# A minibinder interface on a bacterial chitin-binding type-4 domain-containing protein

The binder covers a surface made mostly of loops, with a few strand residues, on a bacterial chitin-binding type-4 domain-containing protein. Two helices of the 75-residue minibinder lie across this mixture of aromatic and charged side chains. All structures and binding effects described here are computed, not measured.

Target sequence: MRPLLSLSLALAATAAMAPYAWAHFKLLEPASWIEENNLGDPQKLGPCGGTSANQAKGKAANPGTPTNMVTKVQGGQKLHIKLQETVFHPGHYRIALAVNSRAELPADPEVTTRDSDKGPWSVSAKIATSPKPPILMDGIFAHTSKQMDPWETDVTLPNISCPRCTLQIIQFMAEHGRNSDGDFSYHHCAELQITADPAKPIDKAWPAAK

Starting binder sequence: SPGVHVSEEEVIKARDQMNDVIDGAYASGSSEDRIEALYDLLEALLQAYLAGDHRVAAEKLAEVRAEVAEHDRRQ

Modelled complex:
Amino acid sequence: MRPLLSLSLALAATAAMAPYAWAHFKLLEPASWIEENNLGDPQKLGPCGGTSANQAKGKAANPGTPTNMVTKVQGGQKLHIKLQETVFHPGHYRIALAVNSRAELPADPEVTTRDSDKGPWSVSAKIATSPKPPILMDGIFAHTSKQMDPWETDVTLPNISCPRCTLQIIQFMAEHGRNSDGDFSYHHCAELQITADPAKPIDKAWPAAK
Amino acid sequence: SPGVHVSEEEVIKARDQMNDVIDGAYASGSSEDRIEALYDLLEALLQAYLAGDHRVAAEKLAEVRAEVAEHDRRQ
Repeated sequence: MRPLLSLSLALAATAAMAPYAWAHFKLLEPASWIEENNLGDPQKLGPCGGTSANQAKGKAANPGTPTNMVTKVQGGQKLHIKLQETVFHPGHYRIALAVNSRAELPADPEVTTRDSDKGPWSVSAKIATSPKPPILMDGIFAHTSKQMDPWETDVTLPNISCPRCTLQIIQFMAEHGRNSDGDFSYHHCAELQITADPAKPIDKAWPAAK
Repeated sequence: SPGVHVSEEEVIKARDQMNDVIDGAYASGSSEDRIEALYDLLEALLQAYLAGDHRVAAEKLAEVRAEVAEHDRRQ
């Protein structure tokens, strides 16, 4: 009797792990490091997109197809950011920069959750009001209603030289269930080559490129 | 399947229309269960289309169009 009951409970628990894909965005500028479909996928897995085999319900992991695009920019200058939320969801976005490795990218924001019959449900995420490296901008494009036009802003890059930096843009999703990939955030990255402006002091708050 | 095909244009239009429906559901204070059902429907359409399952995509597209029609009627 016990083995049959245990098996039934395991099957029910597996069915309750359905993925949530209620929000999607595409990174339009700068060019994404992996190809994006018309929704912006694969974008669940942190820090830079992809989908693990666990999130894909036993199908092969999808790390994304490299674009091999690298955007050349001068340090201290503004880089234009353009993204499109392809499926509306309340939330906000964060931009961060890793100089030497993706391990420098910040953890996803601390999320306040509530209990629900579908598991933890996002309410809010902590926003850095005075962001410090590795965060460039936080809490941008905050919204509780849709916008069909792309979101756009400029981000000022630090005055550093970096042969290959990683720019990360994440979407935090309020009122959303937890995914096994990325919890309550979606992730996109772009690769940059930053050349320091020799007319300006090096920004020592950021790591030196190795 | 033969004879059933859902175009990318139809799916994109339906996605955009459902973004309007969901936006309206939030603005009107719809229940969590109602909003979740709308998202689940949109996800079912999008995933069926991306998987190339045009029979299921067409079924979900028809359900989306019914929700859009109801939304539009309330205008």

Each design is compared with the template, the best design so far, which is initially the starting binder.

## Contacts with the target's F88 loop and N38

Under D23→N and Y39→D, predicted affinity for the target drops sharply. In the template, binder D23 hydrogen-bonds to the backbone of target K146, while binder Y39 bonds to target H89 and the F88 backbone. The design cannot be placed reliably. Aspartate is probably too short to replace the tyrosine, though the two changes are not separated.

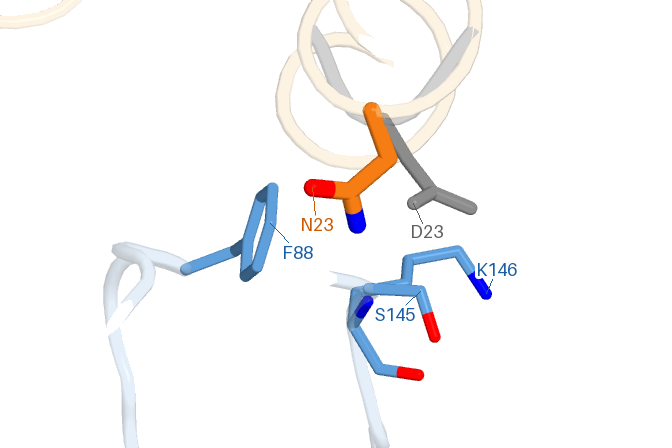
D23→N is overlaid on the template pose near target F88, S145 and K146, with the old side chain gray, the new one orange and target residues blue. Each close-up shows one of several predicted models, with close polar atoms joined by dashes; the text follows the consensus of the predictions, so the two can differ.

When E8→A is introduced into the template, modelled binding declines steeply. Binder E8, on the first helix, hydrogen-bonds to target N38. Alanine cannot make that bond, and no dependable pose emerges, suggesting that the contact helps anchor the helix.

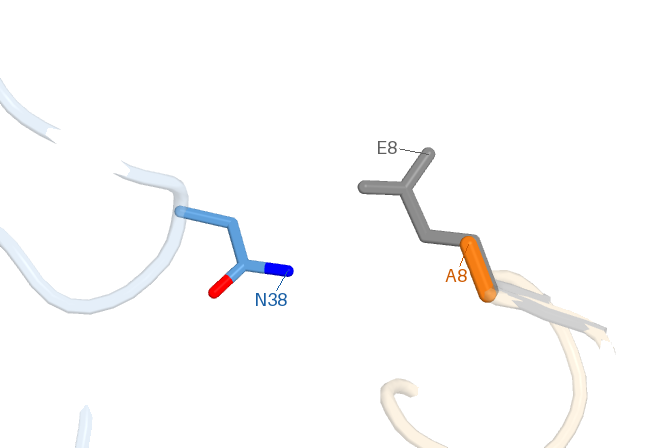
E8→A is overlaid on the template pose beside target N38.

Were the binder to take on E8→G, E36→M and L46→F, the expected result would be a large loss of binding. The original residues supply, respectively, a hydrogen bond to target N38, a salt bridge to target K118 and nonpolar contact with target L39. Glycine and methionine cannot reproduce those polar interactions, but the new arrangement is uncertain and no single cause is isolated.

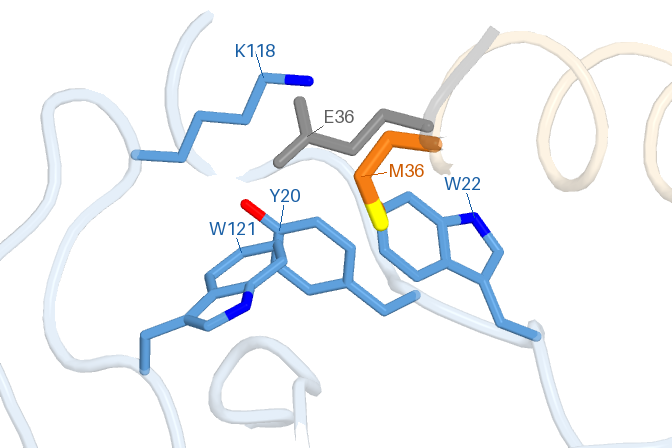
E36→M is overlaid on the template pose among target Y20, W22, K118 and W121.

## Around target K146 and H89

D20→S, when placed in the template, shifts predicted binding favorably. Binder D20 forms a salt bridge with target K146, whereas serine only grazes it. Binder E32 and D33 also come near the like-charged target D117, so the contacts do not readily explain the gain. The salt bridge may not repay the cost of stripping water from aspartate. This design becomes the template.

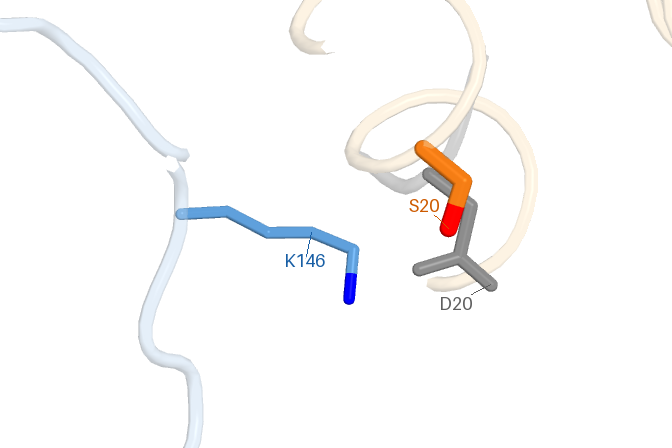
D20→S is shown beside target K146.

Under D23→S, computed affinity holds about steady. Serine keeps the contact with target F88 and the hydrogen bond to the K146 backbone, so a charge appears unnecessary here. Its contact with target S145 lapses, as does that between binder N19 and target M148. The template keeps D23.

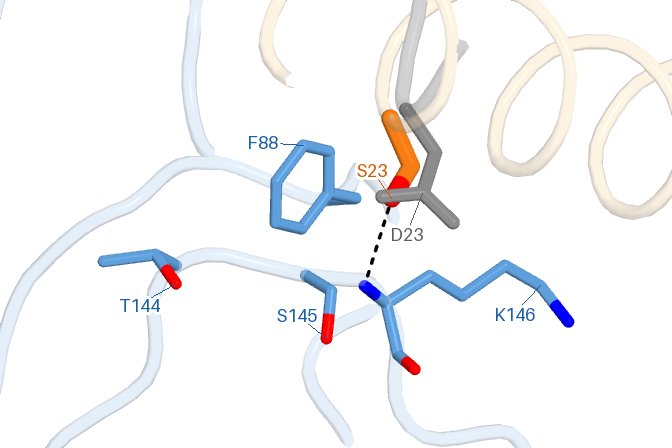
D23→S is shown with target F88, T144, S145 and K146.

When D23→S, Y26→F and D40→E enter the template together, predicted binding improves. Binder S23 again bonds to the target K146 backbone. F26 rests against target F88, P90 and E175 as the tyrosine does, suggesting that the ring suffices, and E40 preserves the hydrogen bond to target W22. Since D23→S alone is neutral, the gain probably involves the other changes, but their similar contacts do not reveal how. All three are carried forward.

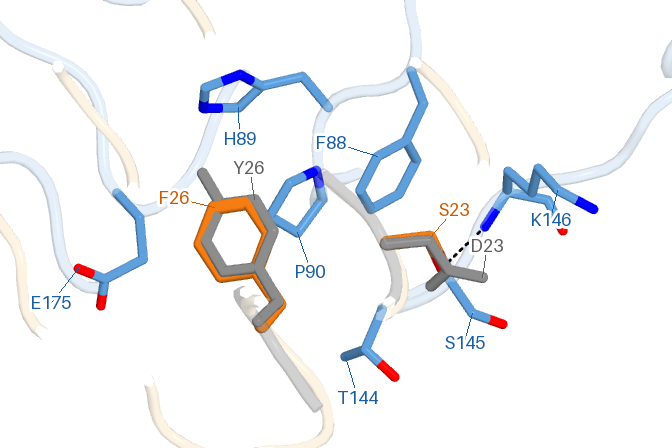
D23→S and Y26→F are shown near target F88, P90, K146 and E175.

Were the template to acquire S20→K and Y39→F, modelled binding would fall substantially. Binder K20 still touches target K146, pairing two positive side chains. F39 lies against target W22, V87 and H89 but lacks the hydroxyl that bonds to H89 and the F88 backbone. Bonds from binder R15 to target T86 and from binder E40 to target W22 also disappear. The missing hydroxyl is a plausible cause, although the lysine may contribute.

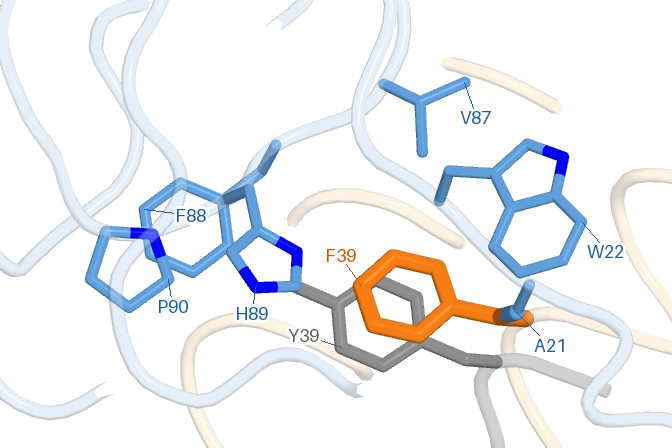
Y39→F is shown among target W22, V87, F88 and H89.

## The second helix along target A21 and W22

D33→Q, E43→D and L46→R, when placed in the template, leave predicted binding roughly where it was. The binder shifts, and R46 trades contact with target L39 for a salt bridge to target D41, a bond to the A21 backbone and contact with W22. Binder positions 33 and 36 lose their salt bridges to target K118, position 43 leaves target A21 and H24, and E40 loses its bond to target W22. Gains and losses may cancel, and the changes are not retained.

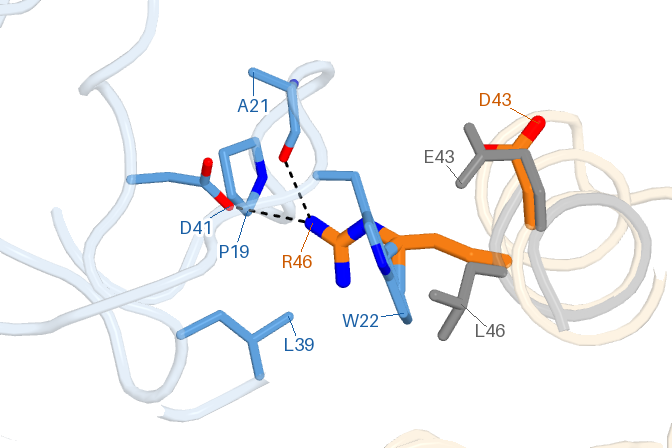
L46→R and E43→D are shown near target A21, W22, L39 and D41, with the template overlaid on the new pose.

Under E43→N and L50→Q, expected affinity goes down markedly. Template E43 touches target A21 and hydrogen-bonds to H24, while binder L50 only brushes target N37 and L39. Shortening and neutralizing the glutamate could matter, as could making the leucine polar, but the complex is too uncertain to tell.

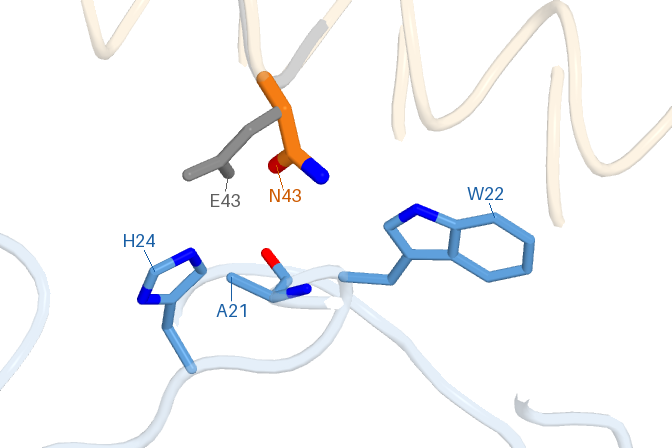
E43→N is overlaid on the template pose near target A21, W22 and H24.

When D33→Q, E43→F and Q47→N are introduced, computed binding declines greatly. The changes remove the charge that pairs with target K118 and the carboxylate that bonds to target H24, while binder Q47 has only a marginal contact with target D41 to lose. A bulky ring may suit position 43 poorly, though no reliable pose confirms this.

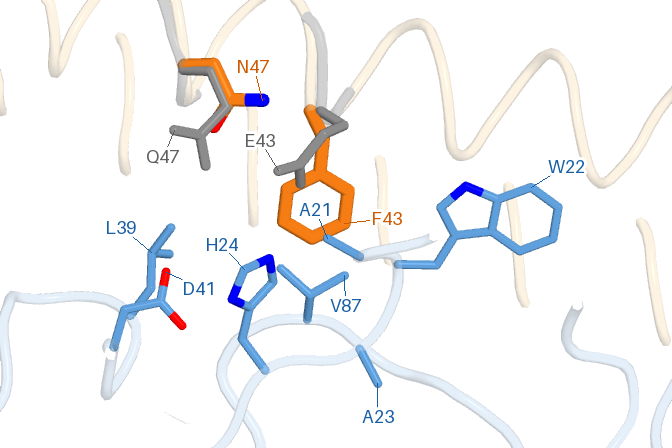
E43→F and Q47→N are overlaid on the template pose near target A21, W22, H24 and D41.

Were the binder to adopt E32→R, Y39→L and E40→R, a severe loss of binding would be predicted. Arginines replace the acidic partners of target R114 and W22, and leucine cannot supply the tyrosine's hydrogen bonds. Any of these could explain why the design finds no well-defined position.

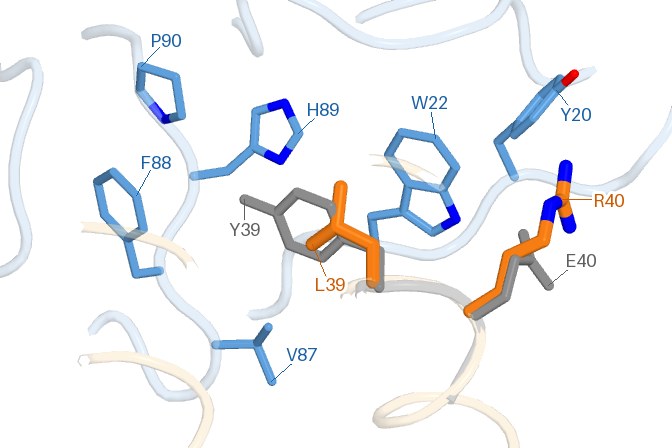
Y39→L and E40→R are overlaid on the template pose near target W22, V87, F88 and H89.

## The first helix along target N38 and T86

E8→D, when placed in the template, shifts modelled binding strongly for the worse. Aspartate keeps the charge but is one methylene shorter, and the bond to target N38 is lost, along with that from binder E40 to target W22. Together with E8→A, this suggests that the position needs both reach and a hydrogen-bonding tip.

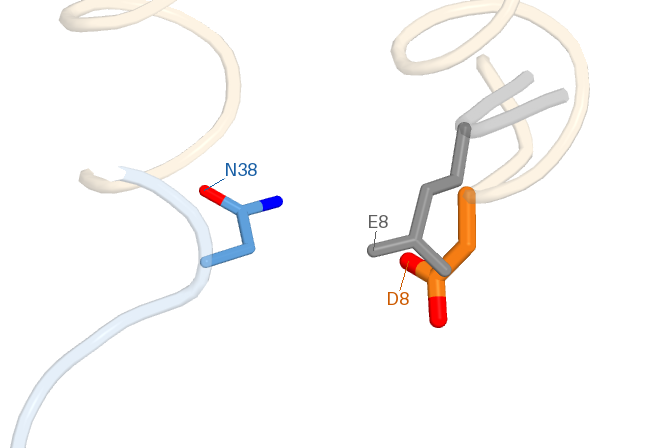
E8→D is shown beside target N38.

Under N19→W, F26→I and L46→W, predicted affinity falls far below the template's. Binder N19 hydrogen-bonds to the backbone of target T86 and F88, a close fit that tryptophan is unlikely to match. The other changes remove the ring against target P90 and add bulk beside target L39. Without a trustworthy pose, their contributions remain unresolved.

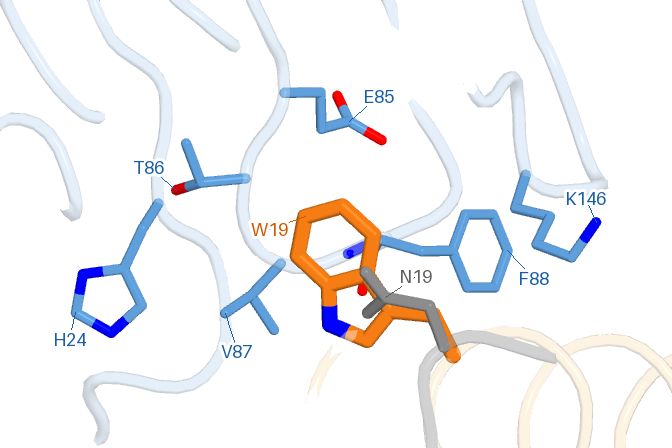
N19→W is overlaid on the template pose near target T86, V87 and F88.

## The rim near target R114

When E32→P and D53→N are introduced into the template, computed binding improves. Binder E32 forms a salt bridge with target R114 but also sits near the like-charged E175, and proline has no persistent target contact. Binder position 53, in a loop, has none before or after. Relief of repulsion or a stiffer local backbone might help, but neither change is tested alone. Both join the template.

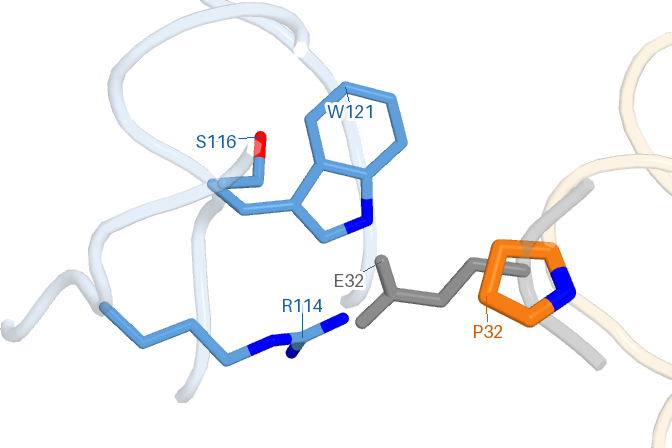
E32→P is shown with target R114, S116 and W121.

## The aromatic center and its flanks

Were the template to take on S23→F and Y39→M, much of its predicted binding would be lost. Phenylalanine may crowd the site where binder S23 meets the target K146 backbone, and methionine lacks the hydroxyl that engages target F88 and H89. The new contacts cannot be assigned with confidence.

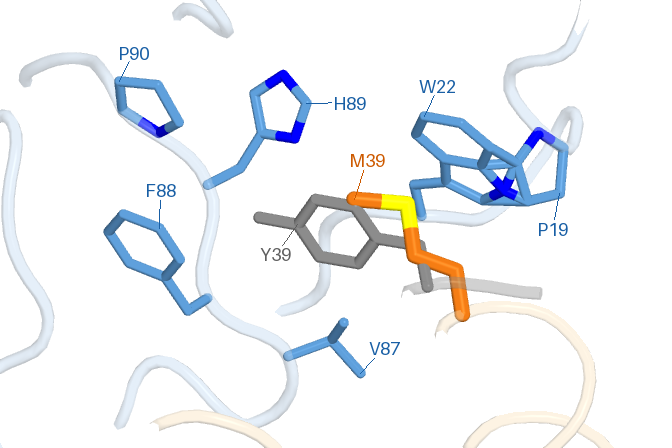
Y39→M is overlaid on the template pose among target W22, V87, F88 and H89.

E43→Y, when placed in the template, shifts expected binding very unfavorably. In this template, binder E43 lies against target A21 without a steady bond to H24, and tyrosine only skims A21. That small difference hardly explains so large a loss, though the phenylalanine design is also consistent with a poor fit for aromatic rings here.

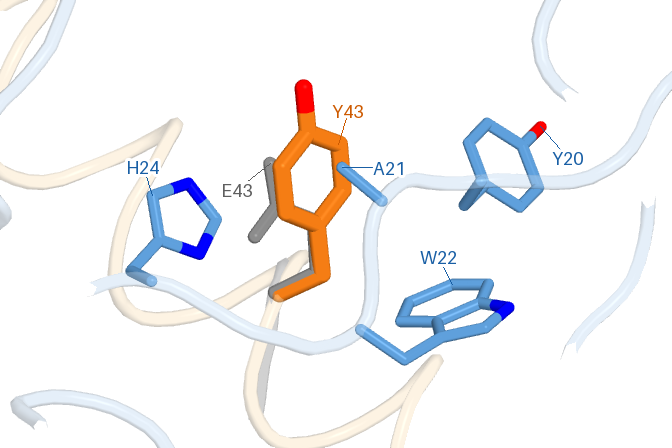
E43→Y is shown near target Y20, A21, W22 and H24.

Under S20→D, predicted affinity goes down. The salt bridge to target K146 returns, and binder E43 and L50 gain contacts with target W22 and Y20, respectively. These additions do not account for the decline, but the result agrees with D20→S: serine is preferred in both backgrounds. The template keeps S20.

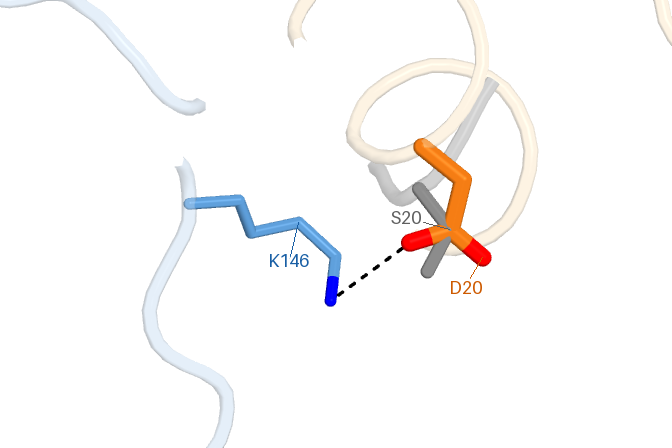
S20→D is shown beside target K146.

## The whole interface

The best design carries D20→S, D23→S, Y26→F, E32→P, D40→E and D53→N. It is predicted to bind far better than the starting binder, with a confidently modelled interface.

Final binder sequence: SPGVHVSEEEVIKARDQMNSVISGAFASGSSPDRIEALYELLEALLQAYLAGNHRVAAEKLAEVRAEVAEHDRRQ

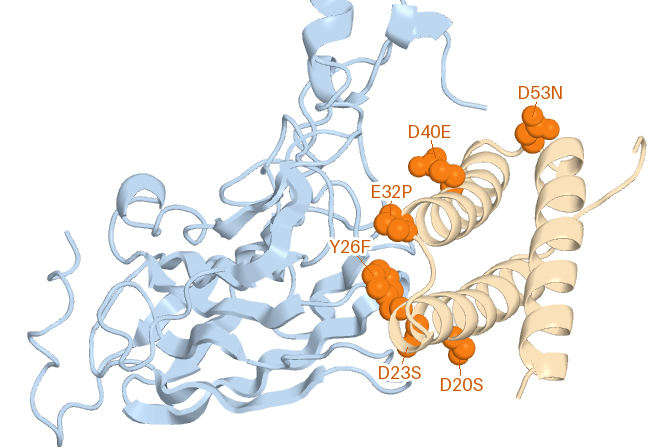
The final complex is shown with the target pale blue, the binder pale orange and side chains that differ from the start as orange spheres.

The predictions favor a binder that surrounds the target's T86 to P90 segment with nonpolar contacts and well-placed hydrogen bonds. Binder R15, N19 and Y39 bond to its backbone, while I22, F26 and L42 cover its side chains. Every design that replaces binder Y39 fares much worse, although each carries other changes too. Single changes give firmer support to a full-length glutamate at position 8, reaching target N38, and to serine over aspartate at position 20. A small polar residue suffices at position 23.

Along the second helix, the favored design offers acidic D33 and E36 to target K118, E40 to target W22 and E43 to target A21, with leucines 46 and 50 against target L39. The predictions argue against shortening binder E8 or placing an aromatic ring at position 43 and, less directly, against removing the Y39 hydroxyl or adding bulk at positions 19 and 23. They also caution against assuming that a salt bridge helps, since the best design does without the original ones to target K146 and R114.